The target is a ribbon-helix-helix protein of the CopG family, from Gammaproteobacteria: MGHPKDWKYLRLKIDEDLIEQIDNIANTRGEQKADVVGETVDHLVQSRADGSASKRYFSSPESAAYKGIWIKPETYKTVCMLSDTDDQNPSRVIYTAIVRFLEDPSAK

The starting binder is a nanobody of 124 residues: QVQLVETGGGLVQPGGSLRLSCAASGFNFNIFRMGWARQVPGKGLEWVSYISDDGTATYQSSVKGRFTISRDNAKSTVYLQMNSLKPEDTAVYYCARMIPYHLGGNIKVYFDYWGQGTQVTVSS

Here is the predicted structure of the unmutated complex.
């Protein structure tokens, strides 16, 4: 499927295993990878709203490769808001959102 | 750090008008959605209105047509023009910063910072 012109392309340093899990979720749900990434960011905000979120951010392993990922505009706006409020770069916000989502059995 | 300071509250008679202002500092105001919520006596907090970074406004049905939210990004300020005020509008009004998210196909908002509030009293 093509990518609309206004989507954001990011190079994200991330474990291959985590990307594969995101791909598997997308395939199982009949969704695009970008939809699942959006859900991870929504989950991060929701966990802040209900008081369950840790403020802690994760760093990807130094050995992880960069992977290109397409981000929907609405998702990217939310990432930028979190980036500003938490003083973290957007890639770390997305990485942490993915990690938090995958570690939460109830979110999947 | 993040500060939201409301002004403009007061005592007004039914049918009157007030204009609330919210001065924001300590964050990148231009990228955030901003809003107003109110604490009505004996009730929980309820949202009143919010405005996106591009100026698109949304209103609770009970205030639509009477209240107008606006923003001035150059001054990092949000306004709420309240016309045709009713006694049921009596509340402490809070300026808030918001982050949207989706839940179950519906859009929700998380208000992560609040001002100190300003009292609006509508009474004859």
């Amino acid at each position: 499927m093509g990518h609309p012109k206004d989507w954001k392309y990011l190079r994200l340093k991330i474990d291959e295993d985590l990307i594969e899990q995101i791909d598997n979720i997308a395939n199982t749900r009949g969704e695009q990878k970008a939809d699942v990434v959006g859900e991870t960011v929504d989950h991060l905000v929701q966990s802040r709203a209900d008081g369950s979120a840790s403020k802690r951010y994760f760093s990807s392993p130094e050995s992880a490769a960069y992977k290109g990922i397409w981000i929907k505009p609405e998702t990217y706006k939310t990432v930028c808001m979190l980036s500003d409020t938490d003083d973290q770069n957007p890639s770390r916000v997305i990485y942490t959102a993915i990690v938090r989502f995958l570690e939460d059995p109830s979110a999947k | 750090q993040v500060q939201l300071v409301e002004t403009g509250g007061g005592l007004v008679q039914p049918g009157g008008s007030l204009r609330l202002s919210c001065a924001a500092s300590g964050f990148n105001f231009n990228i955030f959605r901003m809003g107003w919520a109110r604490q009505v006596p004996g009730k929980g907090l309820e949202w009143v209105s919010y405005i996106s970074d591009d100026g698109t406004a949304t209103y609770q049905s009970s205030v639509k047509g009477r209240f107008t939210i606006s923003r001035d990004n150059a001054k990092s300020t949000v306004y709420l023009q309240m016309n045709s005020l009713k006694p049921e509008d009596t509340a402490v009004y809070y300026c808030a910063r918001m982050i949207p998210y989706h839940l179950g196909g519906n859009i929700k908002v998380y208000f992560d910072y609040w001002g100190q509030g300003t009292q609006v009293t509508v009474s004859s």

The site is largely helical. The binder's CDR3 loop lies across the target's Asp42, Val45, Gln46, Arg48 and Ala49 and reaches Met81 and Thr85. CDR1 meets the target's Cys80, Met81 and Asp84, while CDR2 faces Lys77. Numbering is sequential along each chain and follows no antibody scheme. Each step edits the running best, which at first is the starting binder. All structures and binding effects here come from computation, not measurement.

How do R97E and Y110K together change affinity for the target? They are predicted to lower it sharply. In the binder's CDR3, Arg97 hydrogen-bonds to the target's Thr85, and Tyr110 rests on the target's Val45, Arg48 and Ala49. The edits reverse one charge and replace an aromatic ring with another charge, and the variant cannot be placed reliably on the target. Either could be responsible, and neither is kept.

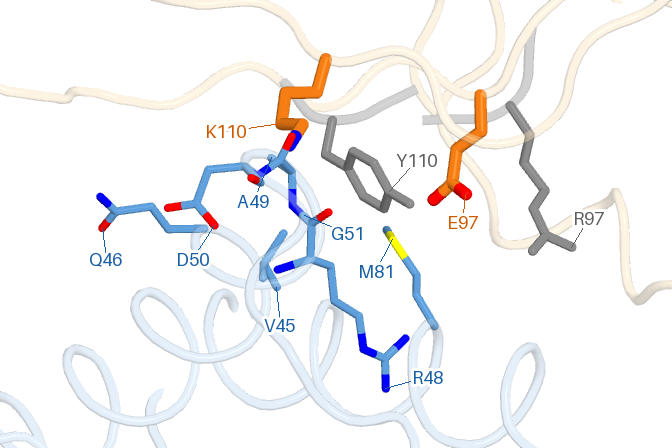
R97E and Y110K are overlaid on the earlier pose near the target's Val45, Arg48, Ala49 and Met81, with old side chains gray, new ones orange and target residues blue. In every panel, a dashed line is a polar contact in that particular model; the text goes by what most predictions agree on, which may be fewer bonds.

How do R33K and D53I alter the interaction between binder and target? The modelled interaction is greatly diminished. Arg33 in CDR1 only grazes the target's Met81, while Asp53 in CDR2 forms a salt bridge with the target's Lys77. The variant has no dependable binding geometry, so the loss cannot be traced to either edit or to a particular contact. Both are dropped.

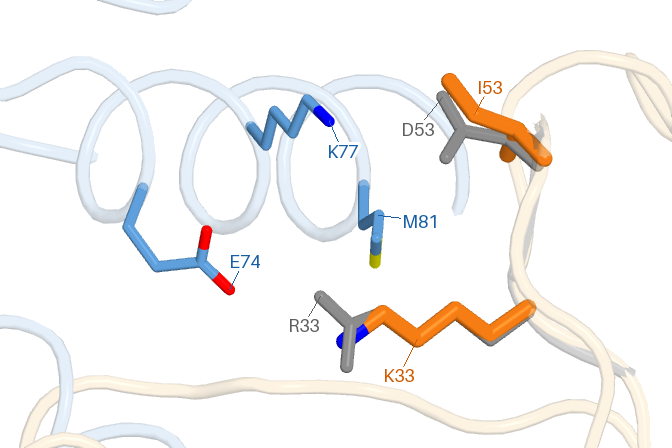
R33K and D53I are overlaid on the earlier pose beside the target's Glu74, Lys77 and Met81.

Is the P100L variant worse at binding than the running best? Yes, it is predicted to be far worse, and it is set aside. Pro100 in CDR3 sits against the target's Met81, whereas the leucine variant finds no convincing fit. Leucine is also nonpolar, so the position may depend on proline's compact shape or its restraint of the loop backbone.

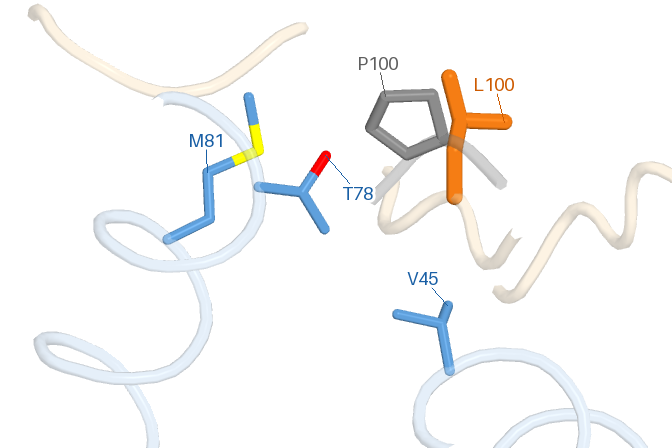
P100L is shown on the earlier pose with the target's Val45, Thr78 and Met81.

What does Y110E do to the interaction with the target? It is expected to loosen it severely, so tyrosine stays. The binder's Tyr110 covers the target's Val45, Arg48 and Ala49, and with glutamate the placement of the binder becomes uncertain. A carboxylate could in principle pair with that arginine, but it is probably a poor cover for the nonpolar valine and alanine.

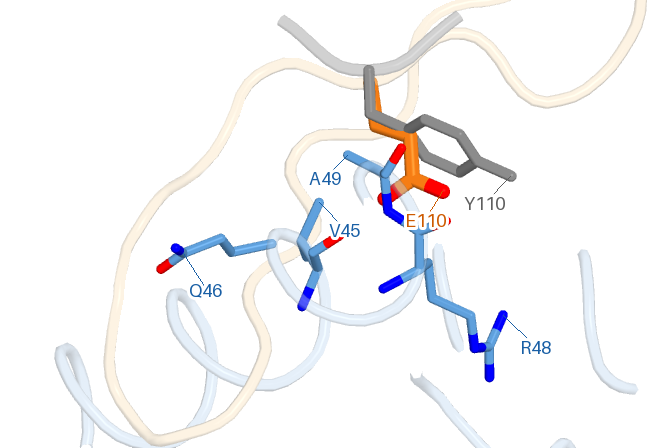
Y110E is shown on the earlier pose with the target's Val45, Gln46, Arg48 and Ala49.

How do P100N and H102K change affinity? Predicted affinity falls steeply, and both edits are discarded. In CDR3, Pro100 contacts the target's Met81, and His102 lies against the target's Asp42, making a backbone hydrogen bond to it. No trustworthy complex emerges for the variant. Losing the proline may again be costly, though the lysine's share is unknown.

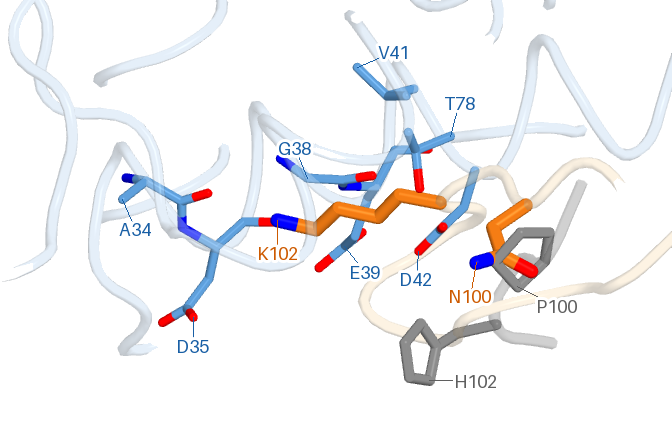
P100N and H102K are overlaid on the earlier pose near the target's Glu39, Val41, Asp42 and Thr78.

How does D53P alter the interaction? The computed interaction is diminished, and the starting binder remains the running best. The binder's Asp53 pairs with the target's Lys77, which proline cannot do, but the variant's geometry is too uncertain to blame that loss. Proline also restricts the backbone and removes an amide hydrogen, so it may distort CDR2.

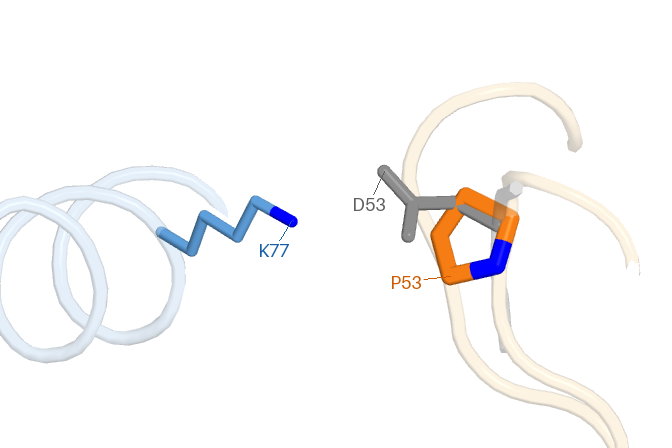
D53P is shown on the earlier pose next to the target's Lys77.

Is the variant with I31H and R33Y worse at binding than the running best? No, it is predicted to be far better, and both CDR1 edits are carried forward. The binder's Ile31 rests on the target's Cys80, whereas histidine there only brushes Met81. At binder position 33, arginine's glancing touch on Met81 becomes real packing by tyrosine. Aromatic rings suit methionine's polarizable side chain, although this step alone cannot divide the credit.

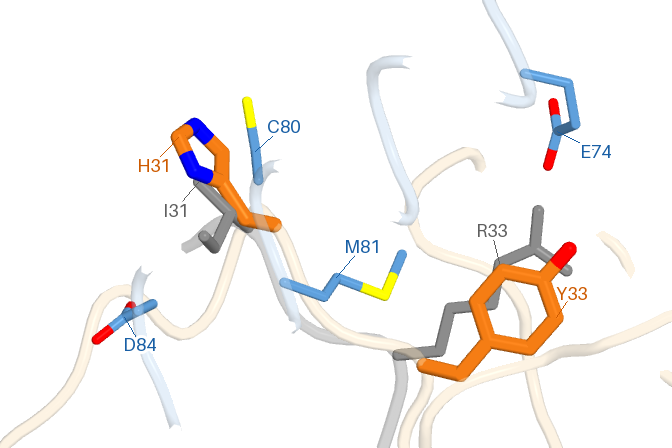
I31H and R33Y appear with the target's Glu74, Cys80, Met81 and Asp84.

What does L103K do to the interaction? Nothing notable is predicted, and the edit is not kept. Leu103 in CDR3 hardly reaches the target's Gln46, while lysine lies against it. That a charge can replace a nonpolar side chain so quietly suggests a position at the rim of the interface.

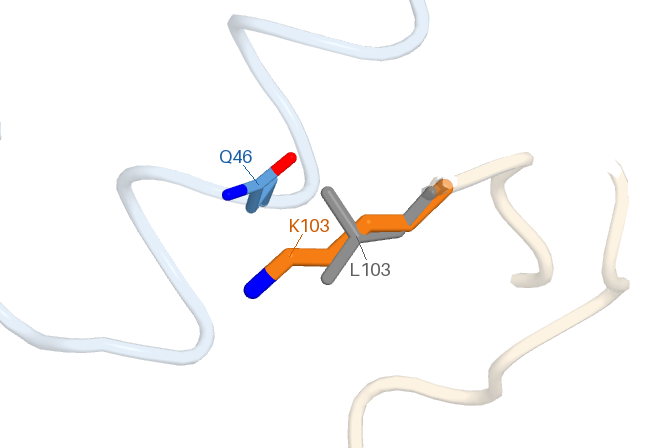
L103K appears beside the target's Gln46.

How does F32N change affinity for the target? It is expected to lower it, so phenylalanine stays. Phe32 in CDR1 presses against the target's Met81 and Asp84, whereas asparagine offers a hydrogen bond to Asp84. Elsewhere, the binder's Asp54 gains a salt bridge to the target's Lys77, and the binder's His102 loses packing and a hydrogen bond with the target's Asp42. The new polar contacts apparently do not repay what is lost.

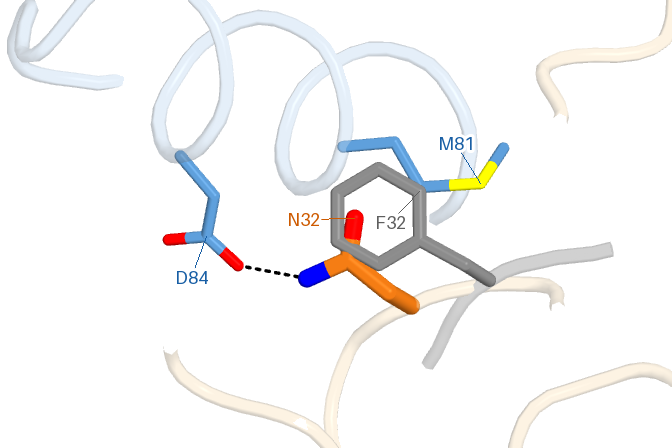
F32N is shown with the target's Met81 and Asp84.

How does L103I alter the interaction? It leaves the predicted strength about the same, and leucine is retained. Isoleucine makes fuller contact with the target's Gln46, while the binder's His102 gives up packing and a hydrogen bond with the target's Asp42. These shifts may offset each other, or each may matter little.

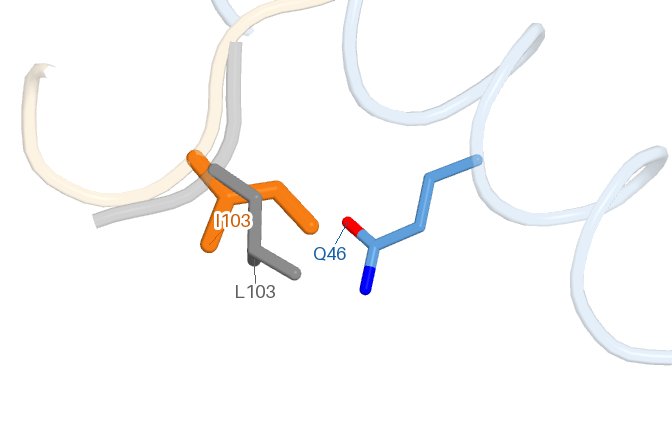
L103I is shown next to the target's Gln46.

Is the Y110F variant worse at binding than the running best? No, the two are predicted to be comparable, and the running best stands. Phenylalanine covers the target's Val45, Arg48 and Ala49 just as tyrosine does. Since only the hydroxyl is removed, the ring seems to be the useful part of this binder residue.

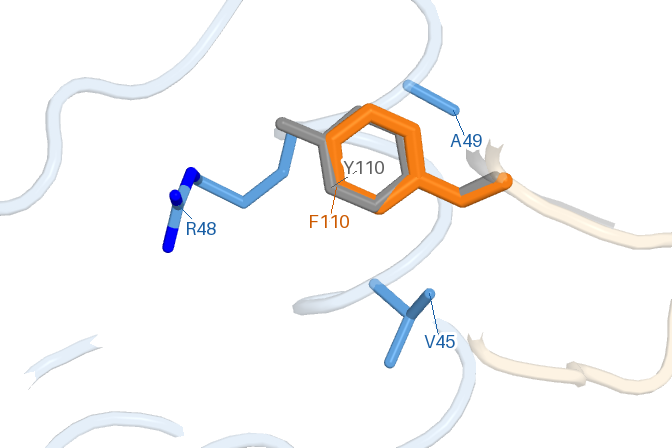
Y110F appears with the target's Val45, Arg48 and Ala49.

What does Y101D do to the interaction? It greatly loosens the modelled interaction and is dropped. Tyr101 in CDR3 stretches along a target helix, over Asp42, Val45, Gln46 and Ala49, while the aspartate variant has no reliable placement. Aspartate is probably too small to cover that surface, and its charge may be unwelcome near the target's Asp42.

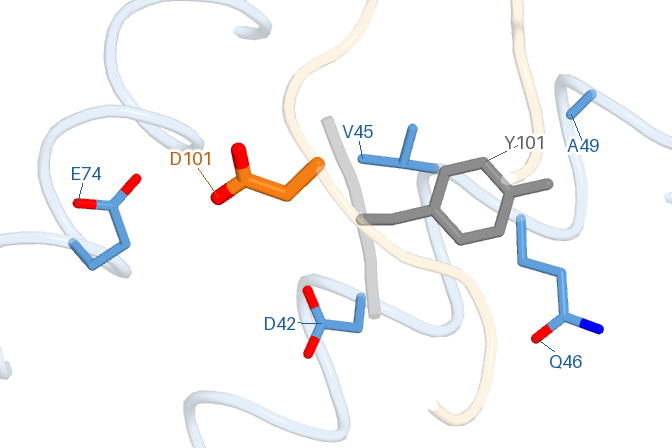
Y101D is overlaid on the earlier pose with the target's Asp42, Val45, Gln46 and Ala49.

How does H31I change affinity? It is predicted to raise it, giving a new running best. Histidine's faint contact with the target's Met81 gives way to isoleucine seated on Cys80, plausibly a better nonpolar match, even though the binder's His102 loses a hydrogen bond to the target's Asp42. The binder now differs from the start only by R33Y, so the earlier gain belongs to that tyrosine.

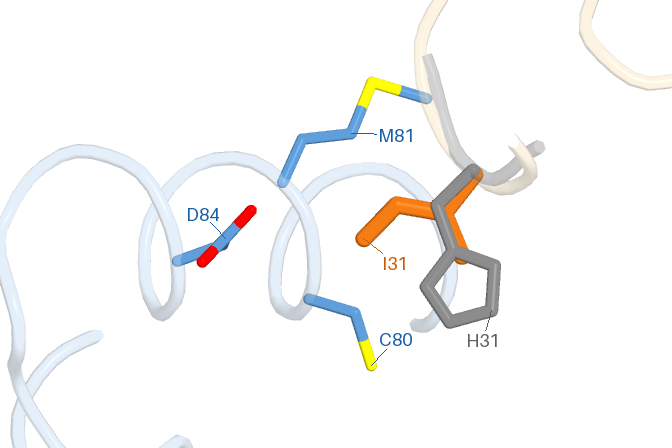
H31I appears with the target's Cys80, Met81 and Asp84.

How does Y110E alter the interaction now that the binder carries Tyr33? The predicted interaction is again greatly diminished, and the edit is rejected. Glutamate keeps contact with the target's Ala49 but loses the ring's contacts with Val45 and Arg48. The binder's Tyr101 also comes off Ala49, which suggests that the ring at position 110 helps seat its neighbour.

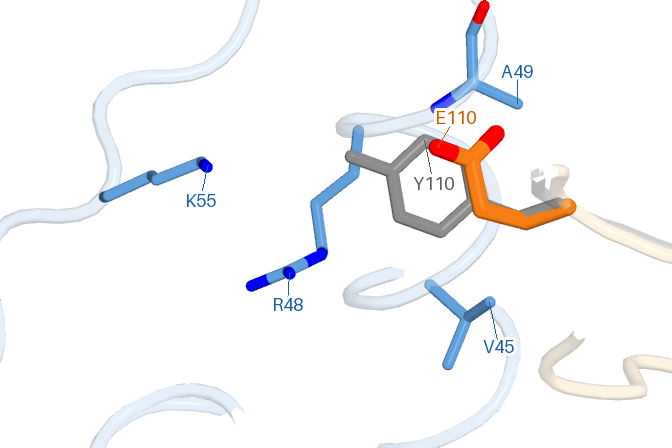
Y110E is shown with the target's Val45, Arg48, Ala49 and Lys55.

Is the Y101V variant worse at binding than the running best? Yes, its computed binding is far worse, so tyrosine stays. The binder's Tyr101 spans the target's Asp42, Val45, Gln46 and Ala49, and with valine no clear bound arrangement is found. Because an uncharged replacement fares badly too, the likely need here is the reach and flat face of the ring.

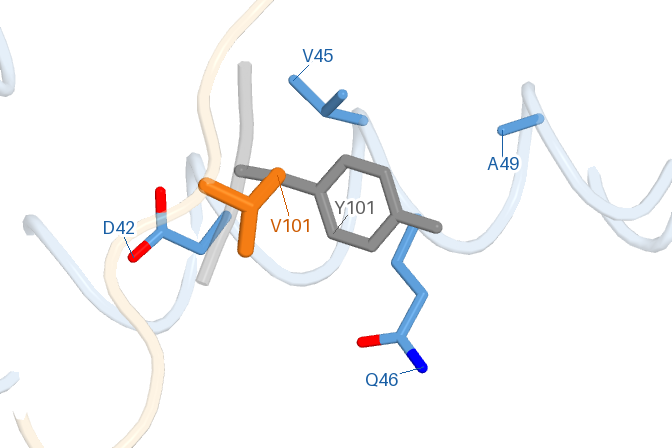
Y101V is overlaid on the earlier pose beside the target's Asp42, Val45, Gln46 and Ala49.

What does I99V do to the interaction with the target? It is predicted to loosen it and is not kept. Ile99 in CDR3 touches both Val45 and Met81 of the target, and valine keeps the same partners. The contacts alone do not explain the loss, but valine, one carbon smaller, may fill this nonpolar space less snugly.

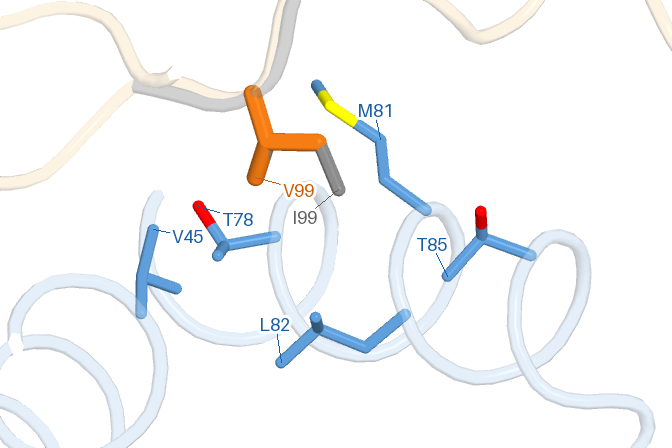
I99V appears among the target's Val45, Thr78, Met81, Leu82 and Thr85.

How do F32L and D112I together change affinity? They lower the predicted affinity, and neither is carried forward. In CDR1, leucine keeps phenylalanine's contact with the target's Met81 but lies against Lys77 and Cys80 instead of Asp84. In CDR3, isoleucine replaces Asp112's hydrogen bond to the target's Thr85 with packing.

The effects spread. The binder's Arg97 trades its hydrogen bond to Thr85 for contact with Met81 and a salt bridge to Asp84, and the binder's Ile99 reaches the target's Leu82. Also in CDR3, Pro100 leaves Met81, and His102 loses its backbone hydrogen bond to the target's Asp42. Neither edit can be singled out as the cause.

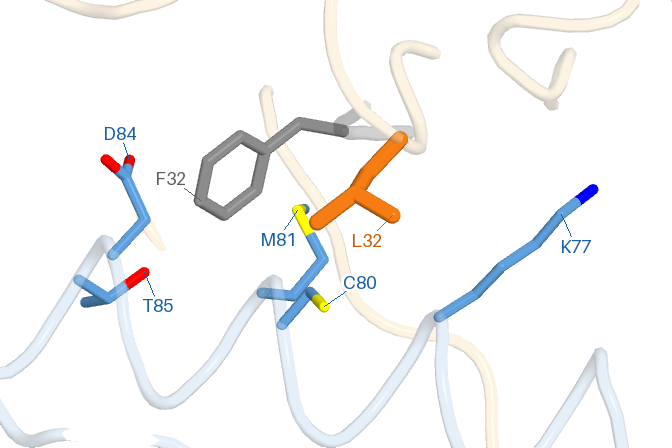
F32L is shown with the target's Lys77, Cys80, Met81, Asp84 and Thr85.

How does D53S alter the interaction? Its modelled strength is essentially unaltered, and the running best keeps aspartate. The binder's Asp53 lies against the target's Lys77 and forms a salt bridge with it, whereas serine makes no lasting target contact. The bridge therefore seems to add little, as is common for ion pairs exposed to water. The earlier cost of proline more likely reflects its backbone effects.

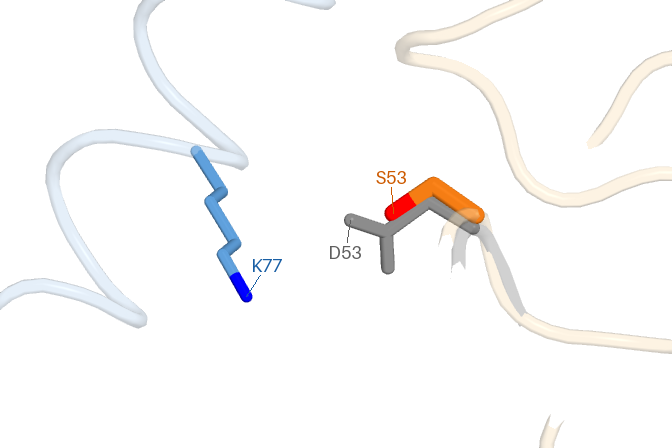
D53S appears beside the target's Lys77.

Is the R97K variant worse at binding than the running best? No, it is predicted to be far better and becomes the running best. Arginine and lysine at this CDR3 position both carry a positive charge and both hydrogen-bond to the target's Thr85, so the contacts do not account for the gain. Lysine's smaller tip may fit more easily, but that is conjecture.

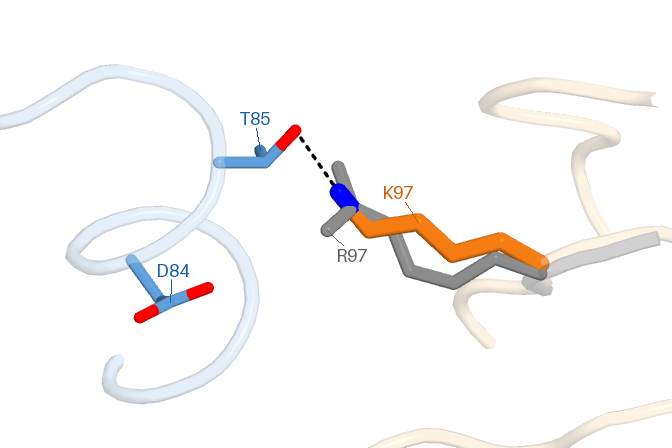
R97K is shown with the target's Asp84 and Thr85.

The best design overall carries R33Y and R97K and is predicted to bind far better than the start, with a confidently modelled interface: QVQLVETGGGLVQPGGSLRLSCAASGFNFNIFYMGWARQVPGKGLEWVSYISDDGTATYQSSVKGRFTISRDNAKSTVYLQMNSLKPEDTAVYYCAKMIPYHLGGNIKVYFDYWGQGTQVTVSS

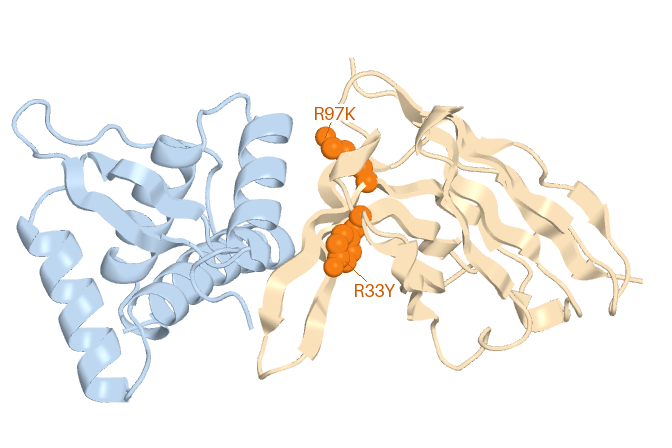
The whole final complex shows the target in pale blue and the binder in pale orange, with the side chains from R33Y and R97K as orange spheres.

What does this target want from a binder? The predictions favor close nonpolar and aromatic cover of the helical surface around its Val45 and Met81. The binder's Ile31, Phe32, Tyr33 and Pro100 gather around Met81, with Ile31 also on the target's Cys80. The binder's Ile99 links Met81 to Val45 and does better than a smaller valine. Aromatic rings at binder positions 101 and 110 cover the target's Val45 and Ala49, and either tyrosine or phenylalanine serves at 110.

Among the polar contacts, the predictions favor lysine over arginine at binder position 97, where it joins the binder's Asp112 in hydrogen-bonding to the target's Thr85. The binder's His102 engages the target's Asp42 and Glu74 in the final complex, though neither it nor Asp112 is edited alone. There is more freedom at binder position 103, which accepts lysine or isoleucine, and at 53, which accepts serine.

The predictions weigh against replacing the binder's interface rings with small or charged side chains, giving up Pro100, or putting histidine at 31 or proline at 53. They favor keeping the packing around the target's Met81 intact, even where a new hydrogen bond or salt bridge is on offer in exchange.